Designing an antibody Fv against S-ribosylhomocysteine lyase

The target is S-ribosylhomocysteine lyase from Actinobacillus pleuropneumoniae serotype 5b. The site lies across two helical stretches and their neighboring loops, where hydrophobic side chains, charged groups and exposed backbone sit close together. The binder is an antibody Fv, with residues numbered sequentially along each chain.

Target sequence: MPLLDSFKVDHTRMNAPAVRVAKTMTTPKGDTITVFDLRFCRPNIDILPVRGIHTMEHLFAGFMRDHLNSESVEIIDISPMGCRTGFYMSLIGAPSEADVVSAWTKSMEDALNKVPDVSKIPELNEYQCGSYKEHSLEEAHQIARDVLAKGIGVNRNEDLALDEKLLNP

Starting design: VH: QVQLQESGPGLVKPSETLSLTCTVSGFSSTSNVMHWVRQAPGKGLEWLGVILTKTDAEYNTPFTSRLTISVDTSKNQFSLKLSSVTAADTAVYYCARIEDRGFAHWGQGTLVTVSS VL: EIVLTQSPDFQSVTPKEKVTITCRASQSVSNYLHWYQQKPDQSPKLLIKHASELASGIPSRFSGSGSGTDFTLTINSLEAEDAATYYCQQDNELPFTFGQGTKLEIK

Modelled complex:
Amino acid sequence: MPLLDSFKVDHTRMNAPAVRVAKTMTTPKGDTITVFDLRFCRPNIDILPVRGIHTMEHLFAGFMRDHLNSESVEIIDISPMGCRTGFYMSLIGAPSEADVVSAWTKSMEDALNKVPDVSKIPELNEYQCGSYKEHSLEEAHQIARDVLAKGIGVNRNEDLALDEKLLNP
Amino acid sequence: QVQLQESGPGLVKPSETLSLTCTVSGFSSTSNVMHWVRQAPGKGLEWLGVILTKTDAEYNTPFTSRLTISVDTSKNQFSLKLSSVTAADTAVYYCARIEDRGFAHWGQGTLVTVSS
Amino acid sequence: EIVLTQSPDFQSVTPKEKVTITCRASQSVSNYLHWYQQKPDQSPKLLIKHASELASGIPSRFSGSGSGTDFTLTINSLEAEDAATYYCQQDNELPFTFGQGTKLEIK
Repeated sequence: MPLLDSFKVDHTRMNAPAVRVAKTMTTPKGDTITVFDLRFCRPNIDILPVRGIHTMEHLFAGFMRDHLNSESVEIIDISPMGCRTGFYMSLIGAPSEADVVSAWTKSMEDALNKVPDVSKIPELNEYQCGSYKEHSLEEAHQIARDVLAKGIGVNRNEDLALDEKLLNP
Repeated sequence: QVQLQESGPGLVKPSETLSLTCTVSGFSSTSNVMHWVRQAPGKGLEWLGVILTKTDAEYNTPFTSRLTISVDTSKNQFSLKLSSVTAADTAVYYCARIEDRGFAHWGQGTLVTVSS
Repeated sequence: EIVLTQSPDFQSVTPKEKVTITCRASQSVSNYLHWYQQKPDQSPKLLIKHASELASGIPSRFSGSGSGTDFTLTINSLEAEDAATYYCQQDNELPFTFGQGTKLEIK
């Protein structure tokens, strides 16, 4: 089983909330694909609540597109991490970390300002959501408040290189 | 470079409301986020709260019933109101802003004395 | 809430000596611990962020170390202008909190 790129970084050294360029690739026709690690809380220390991250997924997908999509950037997908410490965002283009930080900040503001009650949560029904009862706007709002209060930084891959001696003492 | 300036009355009578303004200048950001910290004379720093959006703030537990923090984003102006003040509220009041991590930007501070 | 306890409360120090100030957190704050310098009648000034990273414009004689619950600020060769009060602060969780402060004076 190959060692995936996400497993080559030392998660114990990650700051949160923070943006990281997880992967960059170029298609055969020359388009750039970038995967961003949008780390909401510290791996192995904190965890986002299950209902909250689910509601945030519904909000974050649209708001990030509002603030980051352009002629040169198109978001493909924003998916919560299985460990519930953040989201991966895949996109066409190469926006800067600063652009992503700005878009993420504005998306958290939107989650608070534009979604005052559950009627404003998009796709909250049994047809468009696989677990439509497993939501919490209160928890999603608290996630947004925590991110805004702490501020969003940048994780640099050179600062997170995994020392493989830690794996094979 | 971001600059922060607090302003307000220097003297407030007990039981009244302390009211302060923090004005932001510089060319870095139009963020809605601003923290408030105070320091009683000769004492340590005390975090009061943070405004996060036009409608959302978080307050330190002792202040939840008396403290209101707000923002007018069109003016880059932040406000603090503390009601029912006593002599224990005499302090220098700061606005402060995070850059990456840590409070990298502080206002000059404004002393508010609560006295009859 | 997370309580930060500094030691010592006060220290009188001769120039050129090494000074060590500690900060202990009541529960883990990972590396979300920052240090500030405050001179009389001045605003706090960020010295160290993330436990060990020098803030912009801070002299290299300042350094920080620690993780979890135990943190240290070190001034390797004290200068006269370093007379000030030093605070640790955590932003691991709300409410953010400060240590009670450590006052350094010369001689």

Every structure and outcome here comes from a prediction model's assessment of the interface, with nothing measured in the lab.

In the starting design, CDR-H1 and CDR-H2 lie against the target helices, meeting E109, L112 and N113 on one and R145, L148 and A149 on the other. CDR-H3 hydrogen bonds to the target backbone at A16 and K150, while the light-chain loops reach target N15, A16, R42, A149 and K150. Each step mutates the parent, meaning the best design so far, and is compared with it.

Step 1. Heavy-chain D56Y, in CDR-H2, reduces predicted binding. The aspartate rests against target L112 and forms a salt bridge with target R145. Tyrosine removes the charge and adds a large ring, and either change could be responsible. The mutant cannot be placed reliably on the target, so its contacts are unknown. The starting design remains the parent.

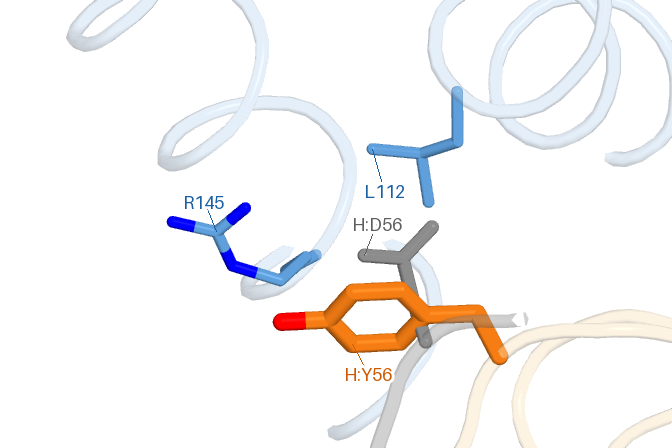
Heavy-chain D56Y, with the old side chain in gray, the new one in orange, and target L112 and R145 in blue. Only one of the repeated predictions is pictured each time, with dashes for its possible hydrogen bonds; some don't hold up in repeat predictions, and the text doesn't count them.

Step 2. With light-chain L94N, in CDR-L3, predicted binding is reduced. Leucine makes a hydrophobic contact with target A149, whose methyl side chain offers an amide no hydrogen-bonding partner. That mismatch is a plausible cause, although the mutant yields no dependable structure in which to check it. Leucine stays.

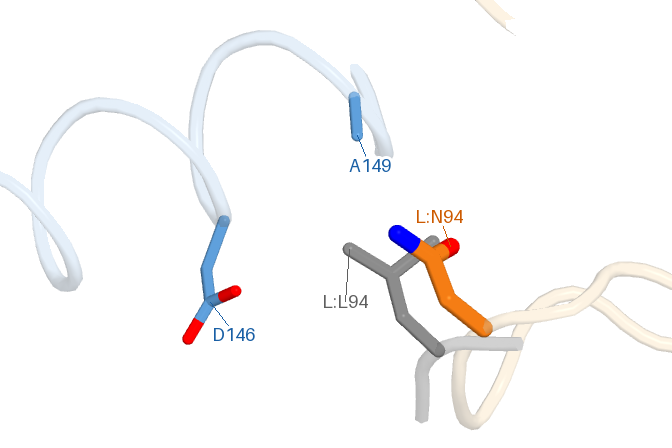
Light-chain L94N beside target D146 and A149.

Step 3. Light-chain E93W, also in CDR-L3, greatly reduces predicted binding. The glutamate has no consistent contact with the target, and the position of the mutant Fv is uncertain, so contacts do not explain the result. A bulky indole may disturb a loop whose neighboring residues do touch the target, or the negative charge may matter at a distance. The mutation is dropped.

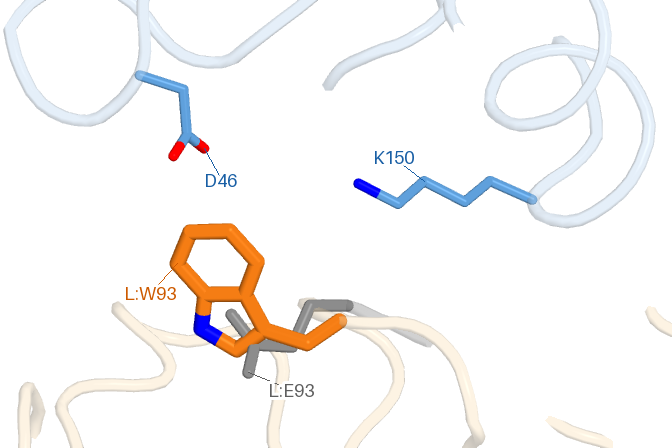
Light-chain E93W with target D46 and K150.

Step 4. Heavy-chain N32Q, in CDR-H1, improves predicted binding. Asparagine hydrogen bonds to target E109. Glutamine lies against E109, bonds to it through a backbone group, and also hydrogen bonds to target N113, so its extra methylene appears to let it span a turn of the helix. Elsewhere, heavy-chain S31 gains a hydrogen bond to target E109, and heavy-chain D100 gains one to the backbone of target V154. In exchange, heavy-chain E58 loses its packing and salt bridge with target R145, and heavy-chain R101 loses its bond to the backbone of target K150. This design becomes the parent.

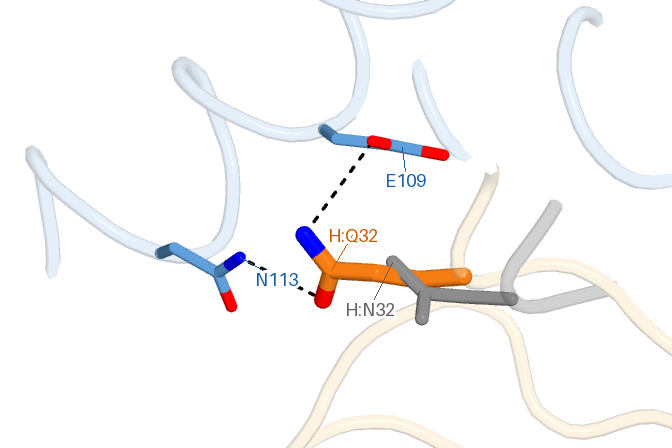
Heavy-chain N32Q next to target E109 and N113.

Step 5. Light-chain H50Y, in CDR-L2, leaves predicted binding essentially unchanged. Histidine both touches target N15 and hydrogen bonds to it, whereas tyrosine keeps only the packing. Either ring seems adequate, which suggests that this hydrogen bond contributes little. The parent keeps histidine.

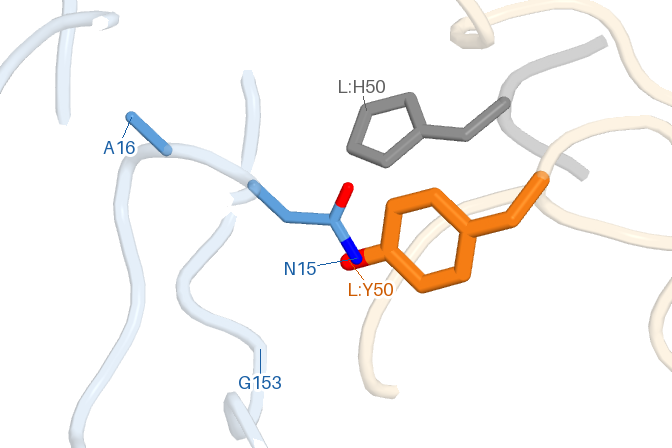
Light-chain H50Y with target N15, A16 and G153.

Step 6. After heavy-chain S31V, in CDR-H1, predicted binding is reduced. Serine hydrogen bonds to target E109, but valine has no hydroxyl and makes no lasting contact. Its neighbor, heavy-chain Q32, also loses its hold on target E109 and N113, although heavy-chain E58 regains its salt bridge with target R145. The hydroxyl probably helps to seat this part of the loop on the helix. Serine is retained.

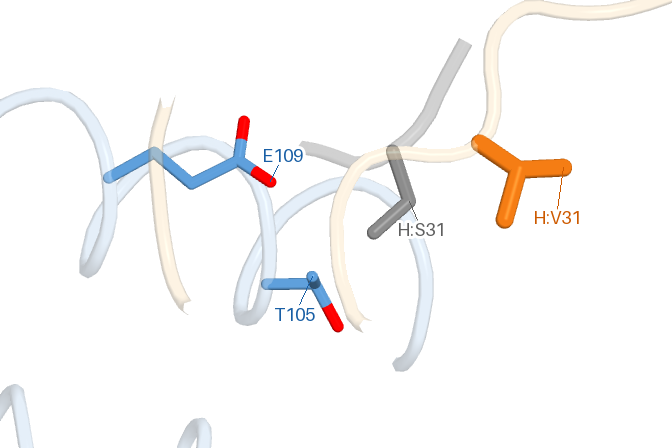
Heavy-chain S31V near target T105 and E109.

Step 7. Heavy-chain T53S, in CDR-H2, gives improved predicted binding. Threonine presses against target E109, L112 and N113 and hydrogen bonds to N113. Serine keeps just the L112 contact and the hydrogen bond, while heavy-chain K54 gains a backbone hydrogen bond to target N113. Removing the methyl group may let the loop settle more comfortably, even with less side-chain packing. The mutation is carried forward.

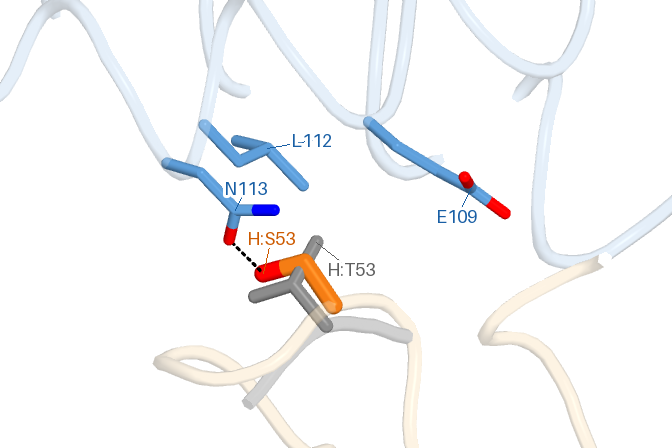
Heavy-chain T53S with target E109, L112 and N113.

Step 8. Heavy-chain L52I, in CDR-H2, sharply reduces predicted binding. Leucine fits against target R145, L148 and A149, and isoleucine no longer reaches A149. Hydrogen bonds also vanish between heavy-chain Q32 and target E109, heavy-chain K54 and target N113, and light-chain S30 and target R42. The two side chains are isomers, so shape is the likely cause: branching closer to the backbone may shift how the whole Fv sits. The parent stands.

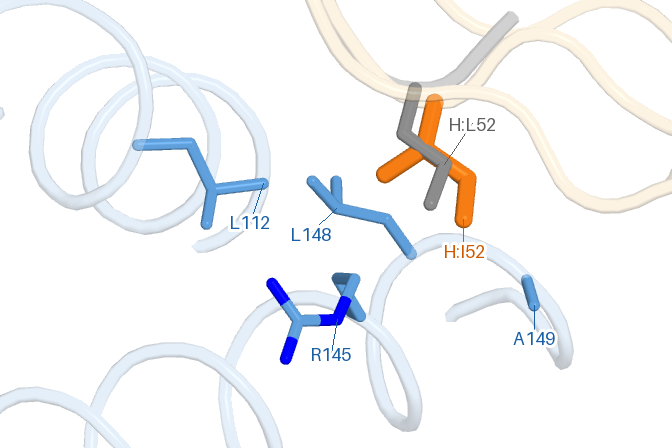
Heavy-chain L52I among target L112, R145, L148 and A149.

Step 9. For light-chain E53D, in CDR-L2, predicted binding is about unchanged. Glutamate only grazes target N15, and the shorter aspartate has no regular contact. There is apparently little to lose by shortening this peripheral side chain. The mutation is not adopted.

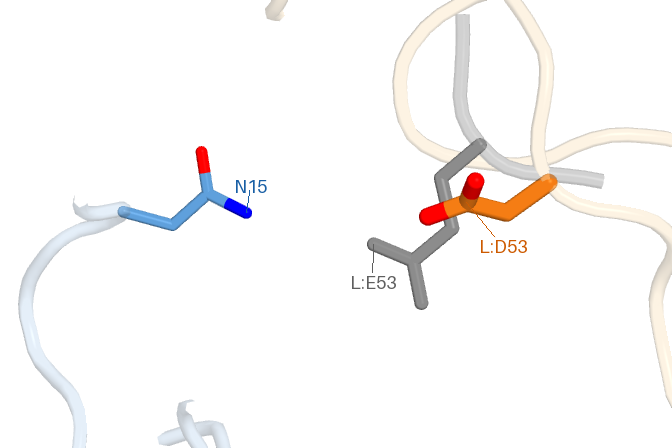
Light-chain E53D and target N15.

Step 10. With light-chain S30Y, in CDR-L1, predicted binding is improved. Serine hydrogen bonds to target R42, whereas tyrosine lies against both R42 and I45. An aromatic ring can cover the long arginine side chain and the nonpolar isoleucine together, and this broader contact seems worth more than the bond it replaces. The tyrosine enters the parent.

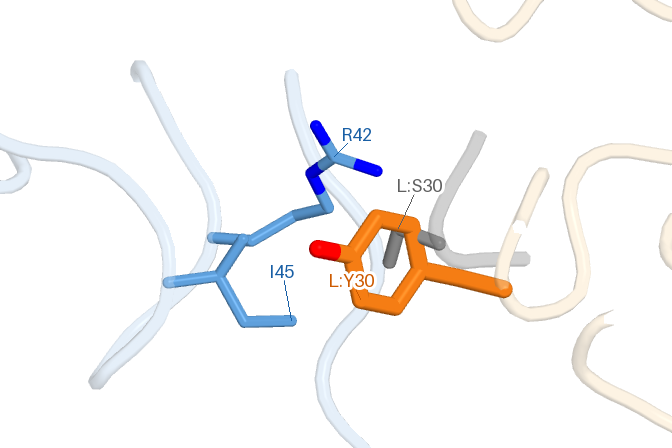
Light-chain S30Y beside target R42 and I45.

Step 11. Light-chain L94F, in CDR-L3, leaves predicted binding greatly reduced. Like leucine, phenylalanine touches target A149, but the surrounding interface changes. Heavy-chain H35 and D100 lose their hydrogen bonds to the target backbone at A149 and V154, respectively. The salt bridge between heavy-chain E58 and target R145, present again in this parent, also breaks. New contacts from heavy-chain T55 to target L112, light-chain Y32 to target K150, and light-chain E53 to target N15 do not compensate. The ring is probably too large, and together with step 2 this points to a medium-sized nonpolar residue. Leucine is kept.

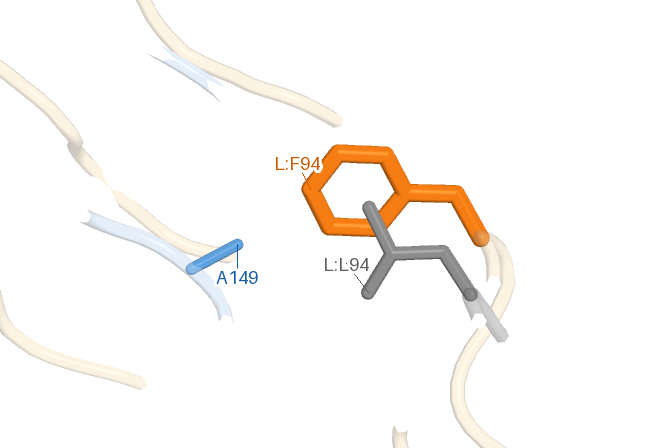
Light-chain L94F next to target A149.

Step 12. Light-chain Y30L, in CDR-L1, reduces predicted binding. Leucine contacts target R42 and I45 just as tyrosine does, so the local partners do not account for the difference. Farther away, heavy-chain H35 loses its hydrogen bond to the backbone of target A149. A flat ring may cover the patch and orient the Fv better than a branched aliphatic group can. Tyrosine remains.

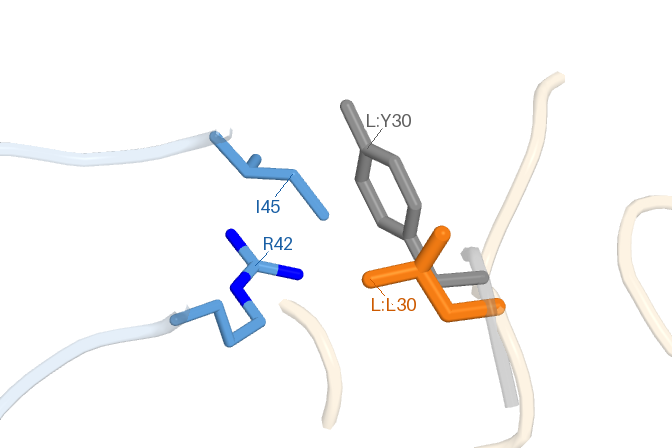
Light-chain Y30L with target R42 and I45.

Step 13. Heavy-chain D100P, in CDR-H3, results in reduced predicted binding. Aspartate sits against target G153 and hydrogen bonds to the backbone of target V154. Proline merely brushes the target from K150 to G153, and a new bond from heavy-chain T55 to the backbone of target L112 does not make up the difference. Proline's side chain cannot hydrogen bond and it constrains the loop, so both effects may contribute. The parent keeps aspartate.

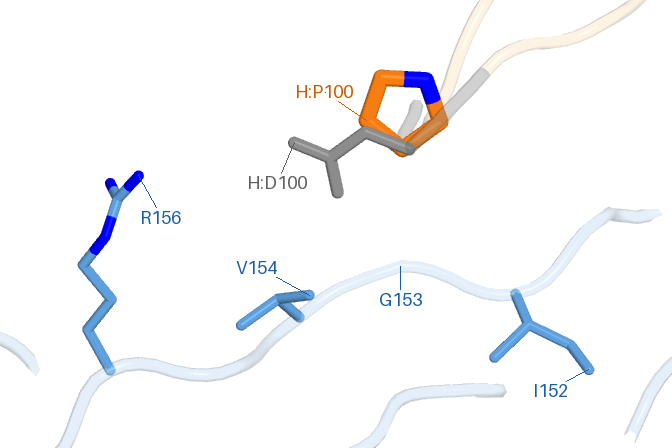
Heavy-chain D100P with target I152, G153, V154 and R156.

Step 14. With heavy-chain S31R, in CDR-H1, predicted binding is reduced. Arginine could in principle pair with target E109, yet it only skims T105 and E109, and the serine's hydrogen bond is gone. Heavy-chain H35 again loses its bond to the backbone of target A149. As in step 6, a short hydroxyl-bearing side chain seems to suit the geometry, here even better than an opposite charge. The mutation is discarded.

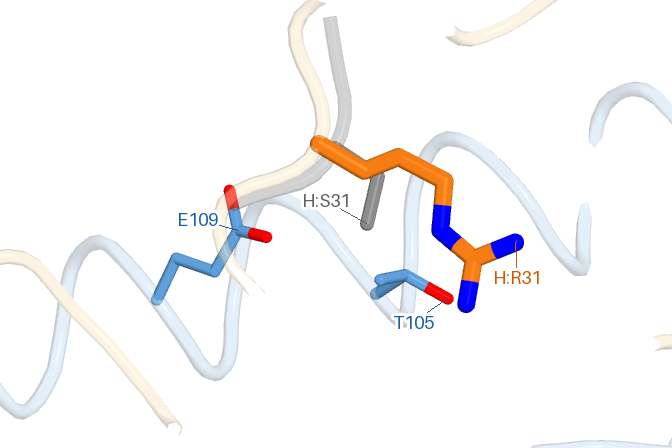
Heavy-chain S31R near target T105 and E109.

Step 15. Heavy-chain S31T in CDR-H1 and light-chain Y32E in CDR-L1, made together, improve predicted binding. Threonine preserves the hydrogen bond to target E109, which the similarly shaped valine could not make. In the light chain, tyrosine hydrogen bonds to the backbone of target A16 and leans on target R42, while glutamate makes only glancing contact with either. Its negative charge may suit the nearby arginine, but no salt bridge appears. The contacts leave the gain unexplained, and neither mutation can be credited alone. Both pass into the parent.

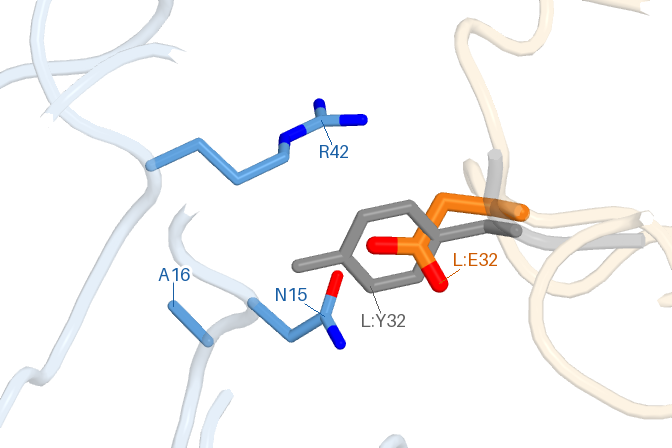
Light-chain Y32E with target N15, A16 and R42.

Step 16. Heavy-chain S53N, in CDR-H2, reduces predicted binding. Asparagine touches target L112 and N113 but lacks the serine's hydrogen bond to N113, and heavy-chain D56 loses contact with target L112. Read alongside step 7, this suggests a tight position that favors a hydroxyl with as little bulk as possible. Serine stays.

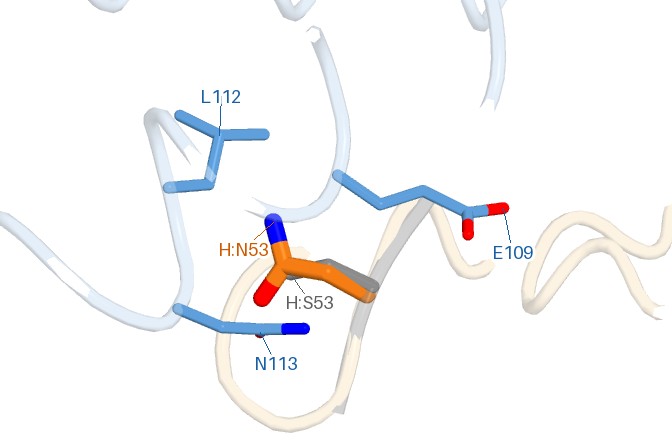
Heavy-chain S53N beside target E109, L112 and N113.

Step 17. After heavy-chain D56S, in CDR-H2, predicted binding is roughly unchanged. Aspartate packs against target L112 and R145 and forms a salt bridge with the arginine, whereas serine scarcely reaches them. New hydrogen bonds, from heavy-chain T30 to target K106 and from the heavy-chain T55 backbone to target N113, may offset the loss. The charge thus appears dispensable here, which hints that bulk is the problem in step 1, although that step has a different parent. Aspartate is retained.

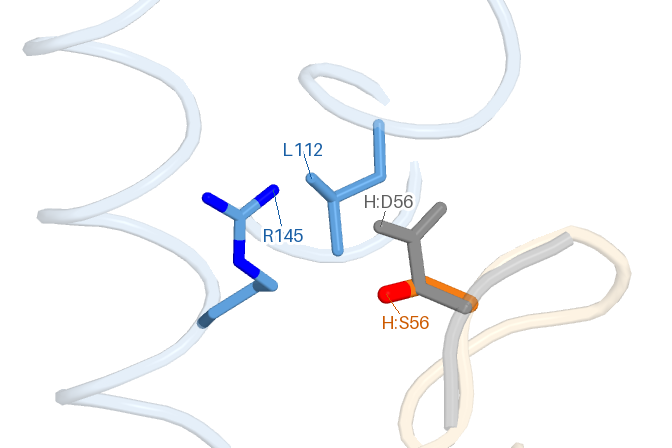
Heavy-chain D56S with target L112 and R145.

The best design is the one made in step 15. It carries heavy-chain S31T, N32Q and T53S with light-chain S30Y and Y32E, and its predicted binding is greatly improved over the start, with a confidently modelled interface.

Final design: VH: QVQLQESGPGLVKPSETLSLTCTVSGFSSTTQVMHWVRQAPGKGLEWLGVILSKTDAEYNTPFTSRLTISVDTSKNQFSLKLSSVTAADTAVYYCARIEDRGFAHWGQGTLVTVSS VL: EIVLTQSPDFQSVTPKEKVTITCRASQSVYNELHWYQQKPDQSPKLLIKHASELASGIPSRFSGSGSGTDFTLTINSLEAEDAATYYCQQDNELPFTFGQGTKLEIK

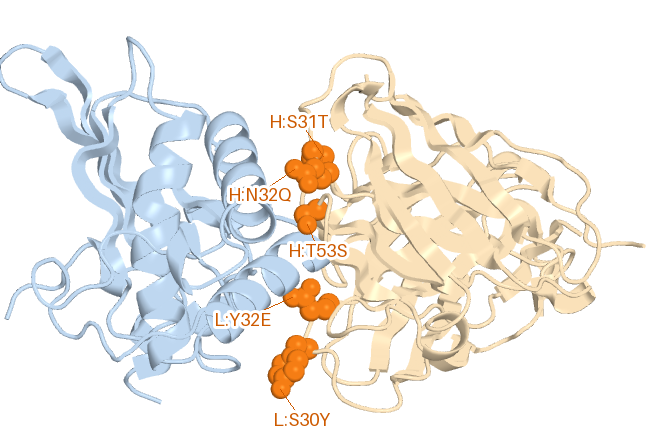
The final complex, with the target in pale blue, the binder in pale orange, and the side chains that differ from the start as orange spheres.

Against the target helix bearing E109, L112 and N113, the predictions favor closely fitted hydrogen-bonding side chains. These are a small hydroxyl-bearing residue at heavy-chain 31, glutamine at heavy-chain 32 to reach both E109 and N113, and serine at heavy-chain 53.

Against the target helix bearing R145, L148 and A149, they favor leucine at heavy-chain 52 and light-chain 94. Heavy-chain V33 adds packing on target L148, and heavy-chain H35 bonds to the backbone of target A149, a contact missing from several mutants with reduced predicted binding. Heavy-chain D56 and E58 pair with target R145, although serine serves about as well at position 56.

On the target loops, the predictions favor tyrosine at light-chain 30 over target R42 and I45, and aspartate rather than proline at heavy-chain 100 beside target G153. Heavy-chain R101 holds the target backbone at A16 and K150. Light-chain 50 and 53 tolerate the similar residues tried, and glutamate at light-chain 32 is supported only together with threonine at heavy-chain 31.

The changes predicted to be costly are large aromatic rings at heavy-chain 56 or light-chain 93 and 94, a polar amide at light-chain 94, loss of the hydroxyl at heavy-chain 31 or 53, and even the small change of shape from leucine to isoleucine at heavy-chain 52.